Scientist: The target is a PIN domain from Moraxella, with this sequence: MAYLLDTHIVLWLNYEPHKITYELEQILLNKNHKIYFSSVNIWEVAIKSKLDKLDIVGANPKGLYDDLLDGGYDELAVLSKHCIQ

The starting design is a nanobody: QVQLVESGGGLVQAGGSLRLACIASGRTRILYLMAWFRQAPGKEREFVAAITWLAGTTYYGESVKGRFTISRDNAKNTVYLQMNRLKPEDTAVYFCAANKNRRGIDLGPEDFNFWGQGTQVTVSS

Predicted starting complex, target first:
Amino acid sequence: MAYLLDTHIVLWLNYEPHKITYELEQILLNKNHKIYFSSVNIWEVAIKSKLDKLDIVGANPKGLYDDLLDGGYDELAVLSKHCIQ
Amino acid sequence: QVQLVESGGGLVQAGGSLRLACIASGRTRILYLMAWFRQAPGKEREFVAAITWLAGTTYYGESVKGRFTISRDNAKNTVYLQMNRLKPEDTAVYFCAANKNRRGIDLGPEDFNFWGQGTQVTVSS
């Protein structure tokens, strides 16, 4: 089974881990699942950070990207035509 | 870079209790699974207990289930192992371990990235 992380889940994983439920954790831990994130997740975080005007301490697109890879998630390539839809 | 420091080991009579602590420091945001292992002389490291950094889900080795409790204090980056009804066969060096791999609950020693130096627990009869 393949899953693409929603941006709110990406934020919870890295900055608000207490919001991750047992059920979601079991999905994320299952090695038979393929868990992906995308550049859309990274861009949404960057946009929200700038619009909020308050720095999320330790939150930045580069650090988030690196932490997701370190956590064992894979980047799903997103072409420009995917973003238009 | 993550450092793990254990404390709380010692000598205790059979039937007694000890509470171990493991304090994590450094880049602790990347940690996912914290665990205790133990190694008796001449034996391989044995899984004791683990707790996830996210949901706080716990796992126990069969020989300690019902007697040991793992817990955590997120504010202190500390994991505890409460050991009750101790037996002489619980005598070992206890190691705190951690990994950053959020994919799978593999509880072998080879699946952990960071290790403490260990603390001796001795249970006398």

How does it sit on the target?

Colleague: All structures and binding outcomes here are computed, not measured. In the binder's CDR1, R27 forms salt bridges with target D67 and D70, R29 also pairs with D67, and Y32 rests against target L29. In CDR2, T52, T57 and the A55 backbone hydrogen-bond to target E25, while L54 lies against target P17 and I20. In CDR3, R102, R103 and G104 hydrogen-bond to the target's backbone, I105 meets target L29, and D106 pairs with target K31.

Scientist: Each step is compared with the best design so far, the reference. What does L54F/G104K/I105F do?

Colleague: It ranks better and becomes the reference. F54 keeps leucine's contacts and extends to target L13 and E25, suggesting that a ring fills this largely nonpolar patch more fully. F105 stays against target L29, while K104 gives up glycine's backbone bond to that residue and finds no lasting partner. No single mutation can take the credit.

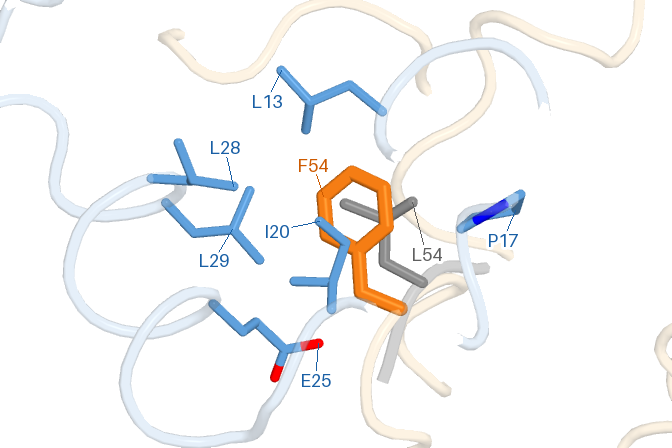
L54F is shown near target L13, P17, I20 and E25, with the old side chain gray, the new one orange and target residues blue. These views use one predicted model apiece and draw its polar contacts as dashes; the text goes by what most predictions agree on, which may be fewer bonds.

Scientist: What about R102I/K104G, both in CDR3?

Colleague: That ranks worse, so the reference stays. R102 hydrogen-bonds to the backbone of target L28, N30, H33 and G72, which an isoleucine side chain cannot do. I102 keeps the main-chain bond to target G71 and leans on L28, while G104 only grazes target K31. Either mutation could be responsible.

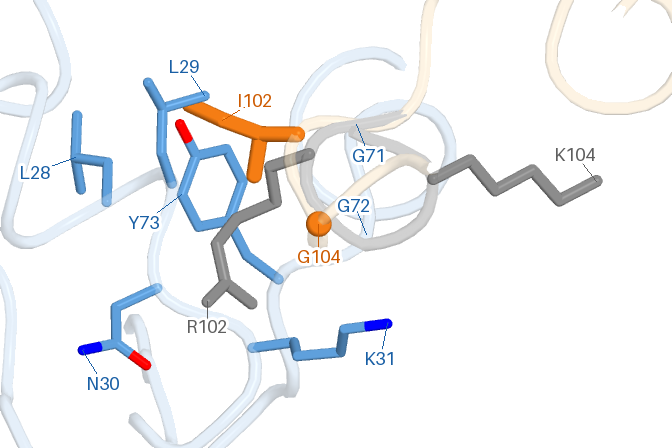
R102I/K104G is shown with target L28, N30, K31, G71 and G72.

Scientist: And I30L/L33I/M34S in CDR1?

Colleague: This is predicted to strengthen binding, and all three mutations carry forward. Binder I30 meets only target D67, whereas L30 also reaches L13, N14, L68 and Y73. Leucine branches farther from the backbone, which may suit this surface. Binder positions 33 and 34 make no consistent contact before or after, though they could influence the loop's shape.

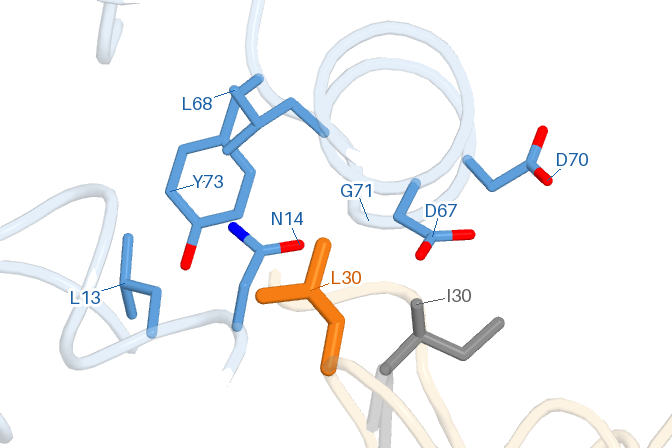
I30L is shown among target L13, N14, D67, L68 and Y73.

Scientist: How does R29L/T52S/R102F, with a mutation in each loop, fare?

Colleague: It ranks far worse. The model cannot place this binder reliably, so only the old contacts offer clues. Leucine lacks the charge that pairs R29 with target D67, and phenylalanine lacks R102's side-chain hydrogen-bond donors. Serine keeps a hydroxyl like the one T52 offers target E25, but drops the methyl group.

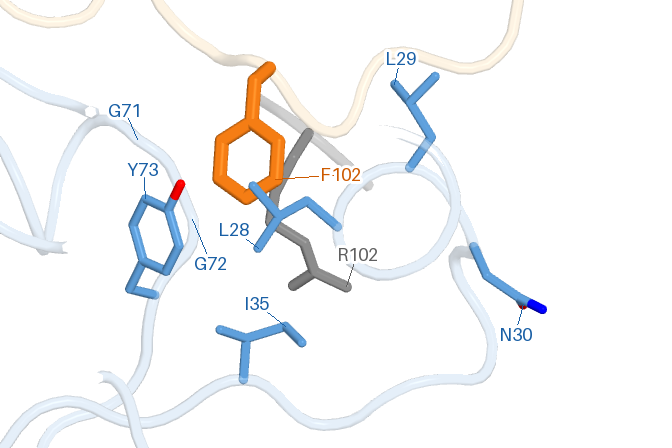
R102F is shown beside target L28, N30, I35, G72 and Y73.

Scientist: What happens with R29Y/Y32D/F54I?

Colleague: Predicted binding weakens greatly, again without a dependable placement. The mutations remove the charge facing target D67, put an acid where Y32 meets the nonpolar target L29, and shrink the side chain covering target L13, P17 and I20. Each is a plausible cost.

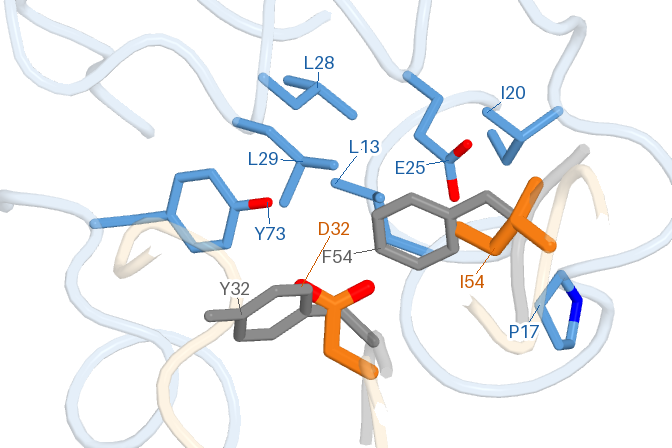
Y32D/F54I is shown with target L13, P17, I20 and L29.

Scientist: And Y32W/R102Y/D106E?

Colleague: It ranks worse than the reference. W32 still rests on target L29, and E106 preserves the salt bridge to target K31. Y102 stays against target I35, G72 and Y73, but trades arginine's spread of side-chain hydrogen bonds for a bond to the I35 backbone. That trade may matter, though it isn't isolated.

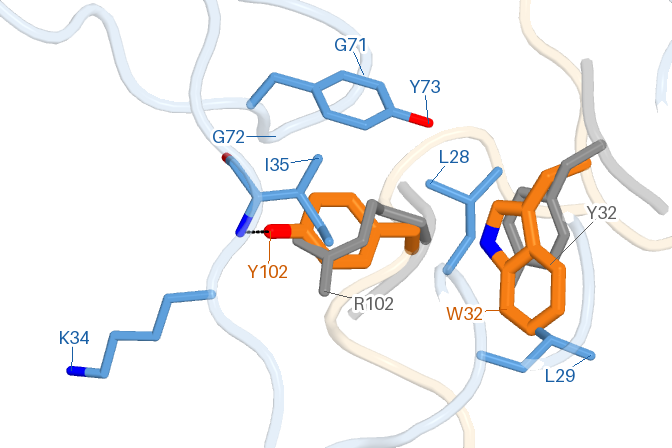
Y32W/R102Y is shown near target L29, I35, G72 and Y73.

Scientist: What does R29K/T52Q give?

Colleague: A design that ranks far worse, with no trustworthy bound arrangement. Lysine keeps the positive charge, but may not reproduce the fit of arginine's flat tip against target N14, Y15 and D67. Glutamine can hydrogen-bond, but may be too long for T52's place beside target E25.

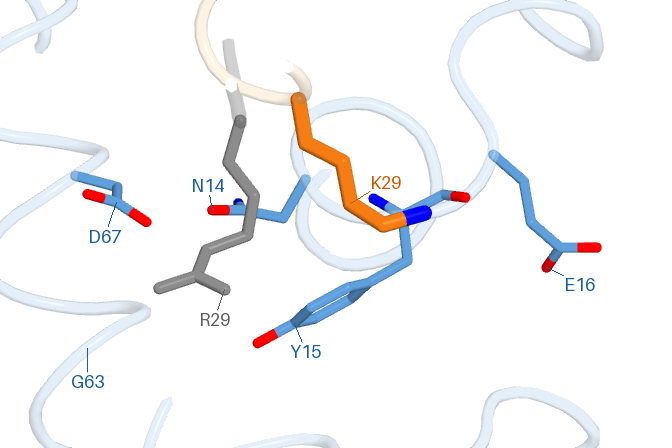
R29K is laid onto the earlier design's pose near target N14, Y15 and D67.

Scientist: How about R29N/N101R, in CDR1 and CDR3?

Colleague: This pair is predicted to weaken binding. Binder N29 hydrogen-bonds to target N14 and D67, but the salt bridge and the contact with Y15 are gone, so a short, neutral side chain seems an incomplete substitute. Position 101 only skims the target with either residue, and binder R103 loses its links to target G72 and D74.

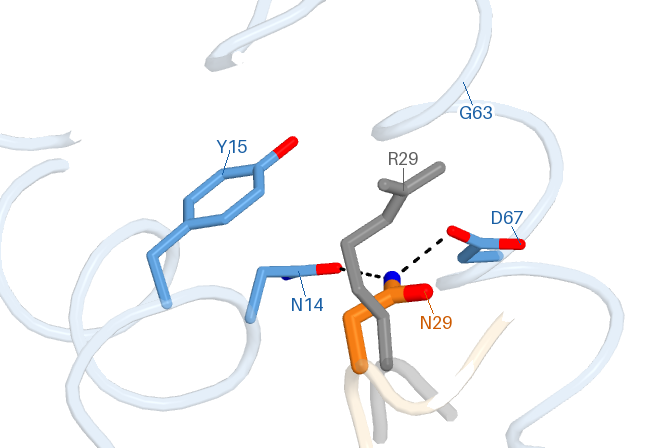
R29N is shown with target N14, Y15 and D67.

Scientist: What comes of Y32K/R102I?

Colleague: It ranks better and is the new reference. The binder shifts on the target. I102 lies against target L28, L29 and Y73, a hydrophobic setting suited to isoleucine, and keeps the main-chain bond to G71. K32 leaves target L29 and just brushes L13. Elsewhere, R29 gains a hydrogen bond to the target N14 backbone and T57 to target Q26, while L30 loses target L13 and N14. Since R102I also appears in a losing step, its value may depend on the accompanying residues, or K104G may have caused that loss.

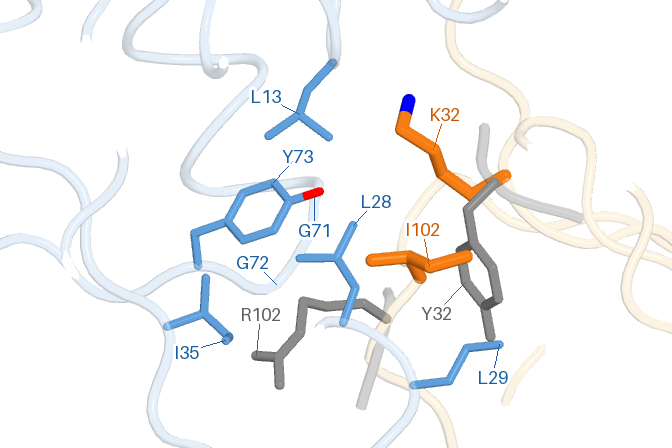
Y32K/R102I is shown among target L13, L28, L29, G71 and Y73.

Scientist: And G56P/Y59D/R103M, across CDR2 and CDR3?

Colleague: That ranks far worse. R103 hydrogen-bonds to the backbone of target L28, N30 and H33. Methionine has no side-chain donors and settles against target E25, L28 and L29, while binder F54 and I102 both lose L28. P56, like glycine, hardly meets target E25, and D59 loses tyrosine's faint contact with target L29. The missing arginine bonds are a likely cost, but proline could also strain CDR2.

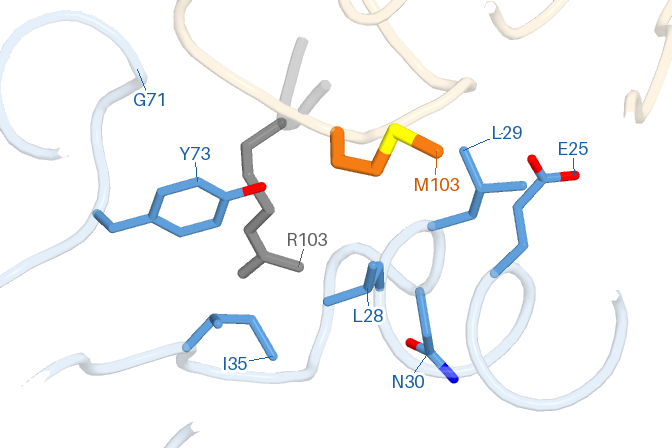
R103M is shown near target E25, L28, L29 and N30.

Scientist: Where does L30I/F54P/I102L land?

Colleague: It ranks worse, and contacts thin out at all three positions. Binder I30 scarcely reaches target D67. P54 keeps target P17 and I20 but loses L13, E25 and L28. L102 retains only target L29, without the main-chain bond to G71. All remain nonpolar, which suggests that shape matters as well as hydrophobicity.

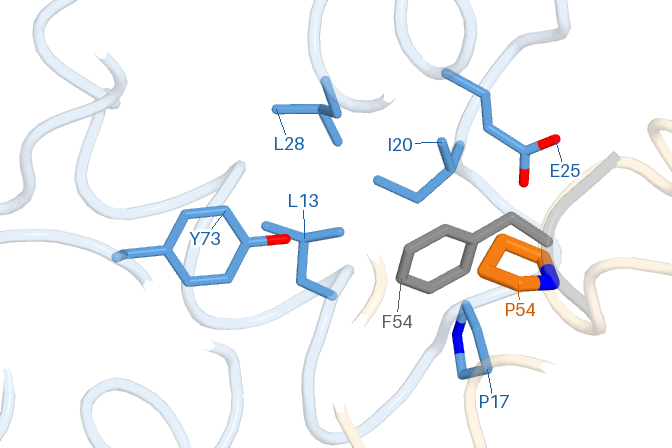
F54P is shown with target L13, P17, I20, E25 and L28.

Scientist: What about L30Y/T52L/R103I?

Colleague: Binding is predicted to weaken sharply, and the complex is too uncertain to read new contacts from. Leucine removes the hydroxyl that bonds to target E25, and isoleucine removes the donors that reach the backbone of target L28, N30 and H33. Tyrosine may also be too bulky beside target D67.

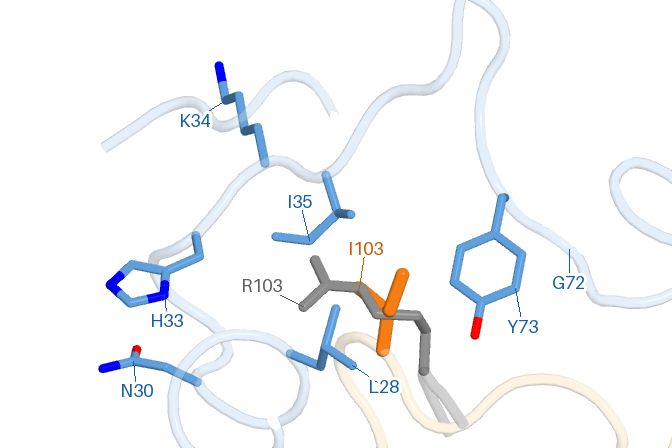
R103I is shown beside target L28, N30, H33 and I35.

Scientist: And K104G/L107F in CDR3?

Colleague: It ranks far worse, for reasons the contacts don't make clear. Neither original residue holds the target consistently, nor does F107, and G104 actually regains its backbone bond to target L29. In CDR2, T57 exchanges target Q26 and L29 for Y22, so the effect may be indirect.

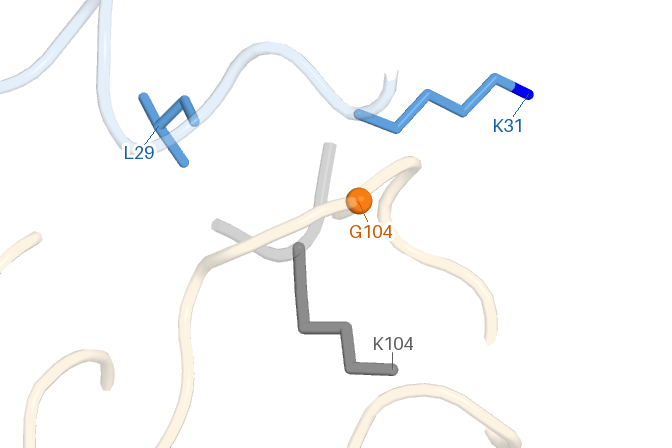
K104G is shown near target L29 and K31, with the old binder laid onto the new pose.

Scientist: How does K104G/D111E compare with the reference?

Colleague: It too ranks far worse. G104 grazes target K31, and CDR3 position 111 has no regular partner with either acid. Binder R29 and T57 lose their hydrogen bonds to target N14 and Q26, respectively. Every step containing K104G has lost ground, perhaps because glycine makes CDR3 too flexible, but that mutation never appears alone.

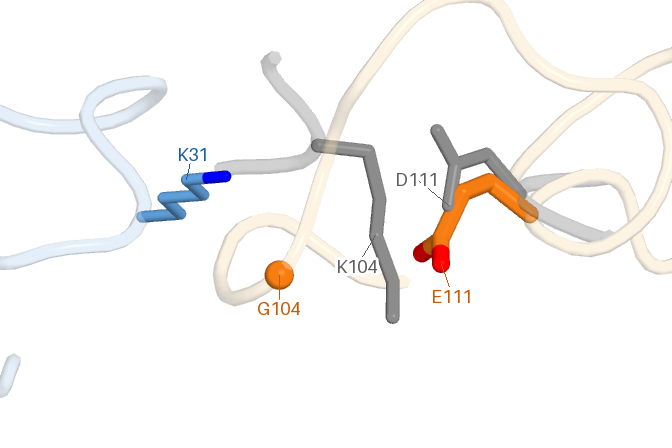
K104G/D111E is shown with target K31, the old binder laid onto the new pose.

Scientist: What does R29E/G56P do?

Colleague: It greatly weakens predicted binding. Binder E29 loses the salt bridge to target D67 and the contact with Y15, and only brushes N14. Repulsion between the two acids is a reasonable inference, and neighboring binder L30 also loses D67. P56 skims target Y22 and E25, and its share of the loss is unknown.

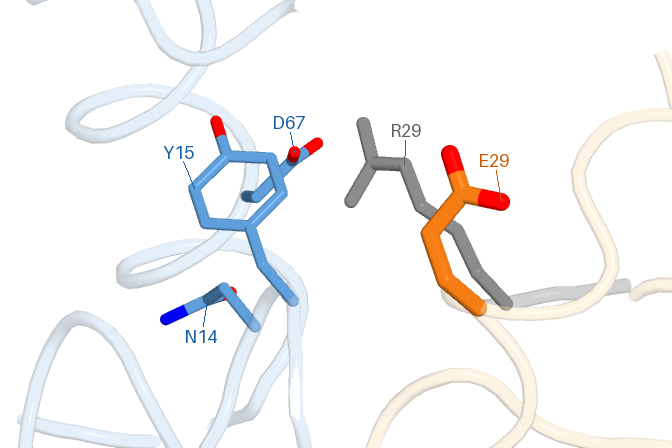
R29E is shown near target N14, Y15 and D67.

Scientist: And L30Q/F54M/R103Y?

Colleague: This ranks far worse. Binder Q30 leaves target D67 and hardly reaches D70. M54 holds only target I20 and E25, covering less than the ring does. Y103 lies along target I35, G72 and Y73 and bonds to the G72 backbone, but arginine's bonds to L28, N30 and H33 disappear. Binder I102 also loses its bond to target G71, so several losses probably add up.

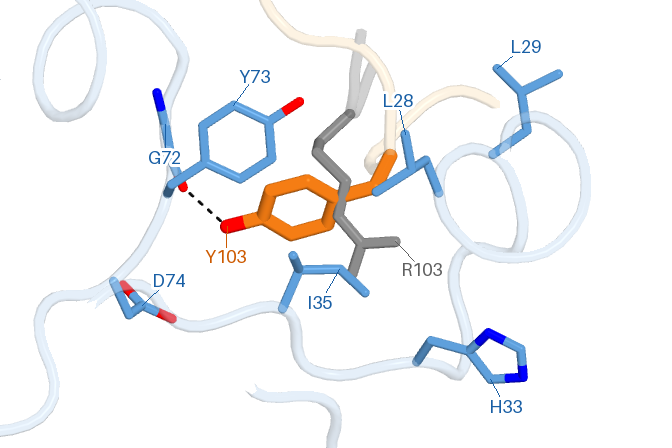
R103Y is shown among target L28, H33, I35, G72 and Y73.

Scientist: What is the outcome of R29T/K100R/I102R?

Colleague: The design ranks far worse, and the binder shifts. R100 in CDR3 adds a salt bridge to target D67 alongside the one to D70, but binder T29 makes only glancing contact with N14 and D67. R102 bonds to the target H33 backbone while giving up isoleucine's contacts with target L28 and L29. The added charge pairing apparently cannot offset those losses.

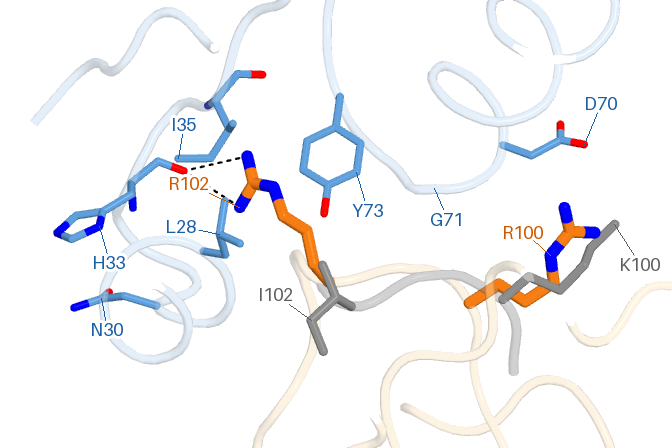
K100R/I102R is shown with target H33, I35, D70, G71 and Y73.

Scientist: How about F54W/K100T/F105Y?

Colleague: It ranks worse. W54 keeps all of phenylalanine's partners and adds target L29, so a larger ring seems to fit. However, T100 loses the salt bridge to target D70, and Y105 meets only target L29, where F105 also covers N30 and K31. Tryptophan's own effect cannot be separated from these changes.

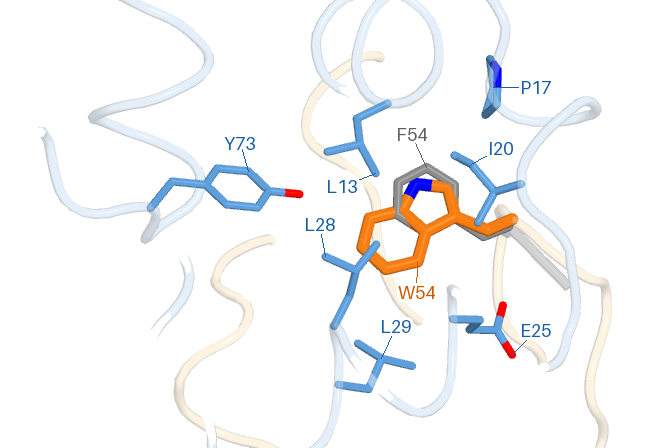
F54W is shown near target L13, P17, I20, E25, L28 and L29.

Scientist: Which design is best overall?

Colleague: The one carrying I30L/Y32K/L33I/M34S/L54F/R102I/G104K/I105F. It ranks far better than the start, and its interface is predicted with confidence.

Its sequence is: QVQLVESGGGLVQAGGSLRLACIASGRTRLLKISAWFRQAPGKEREFVAAITWFAGTTYYGESVKGRFTISRDNAKNTVYLQMNRLKPEDTAVYFCAANKNIRKFDLGPEDFNFWGQGTQVTVSS

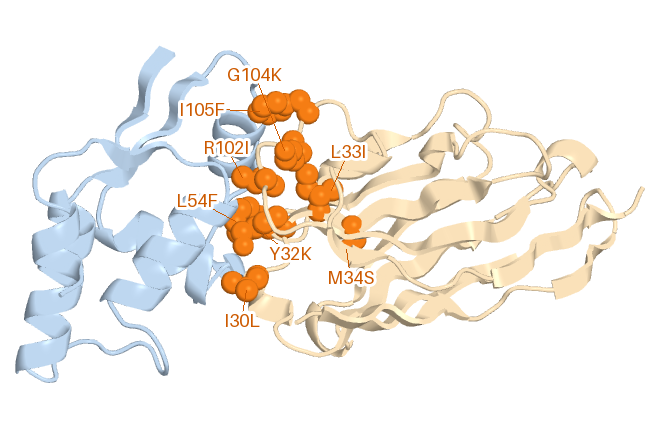
The whole final complex is shown with the target pale blue, the binder pale orange and the side chains that differ from the start as orange spheres.

Scientist: So what does this target want from a binder?

Colleague: The predictions favor positive charge facing target D67 and D70, supplied by binder R29 and K100, with L30 alongside. They favor small hydroxyl side chains, T52 and T57, around target E25, and an aromatic F54 across target L13, P17, I20 and L28. In CDR3, they favor hydrophobic I102 and F105 around target L29, with R103 donating hydrogen bonds to the nearby target backbone.

They disfavor designs that replace binder R29, T52 or R103, shrink F54, or put proline at 56 or glycine at 104, even though K104 has no lasting contact. Because every step combines mutations, these preferences are inferred from patterns across steps, and the most repeated is to keep arginine at binder position 29.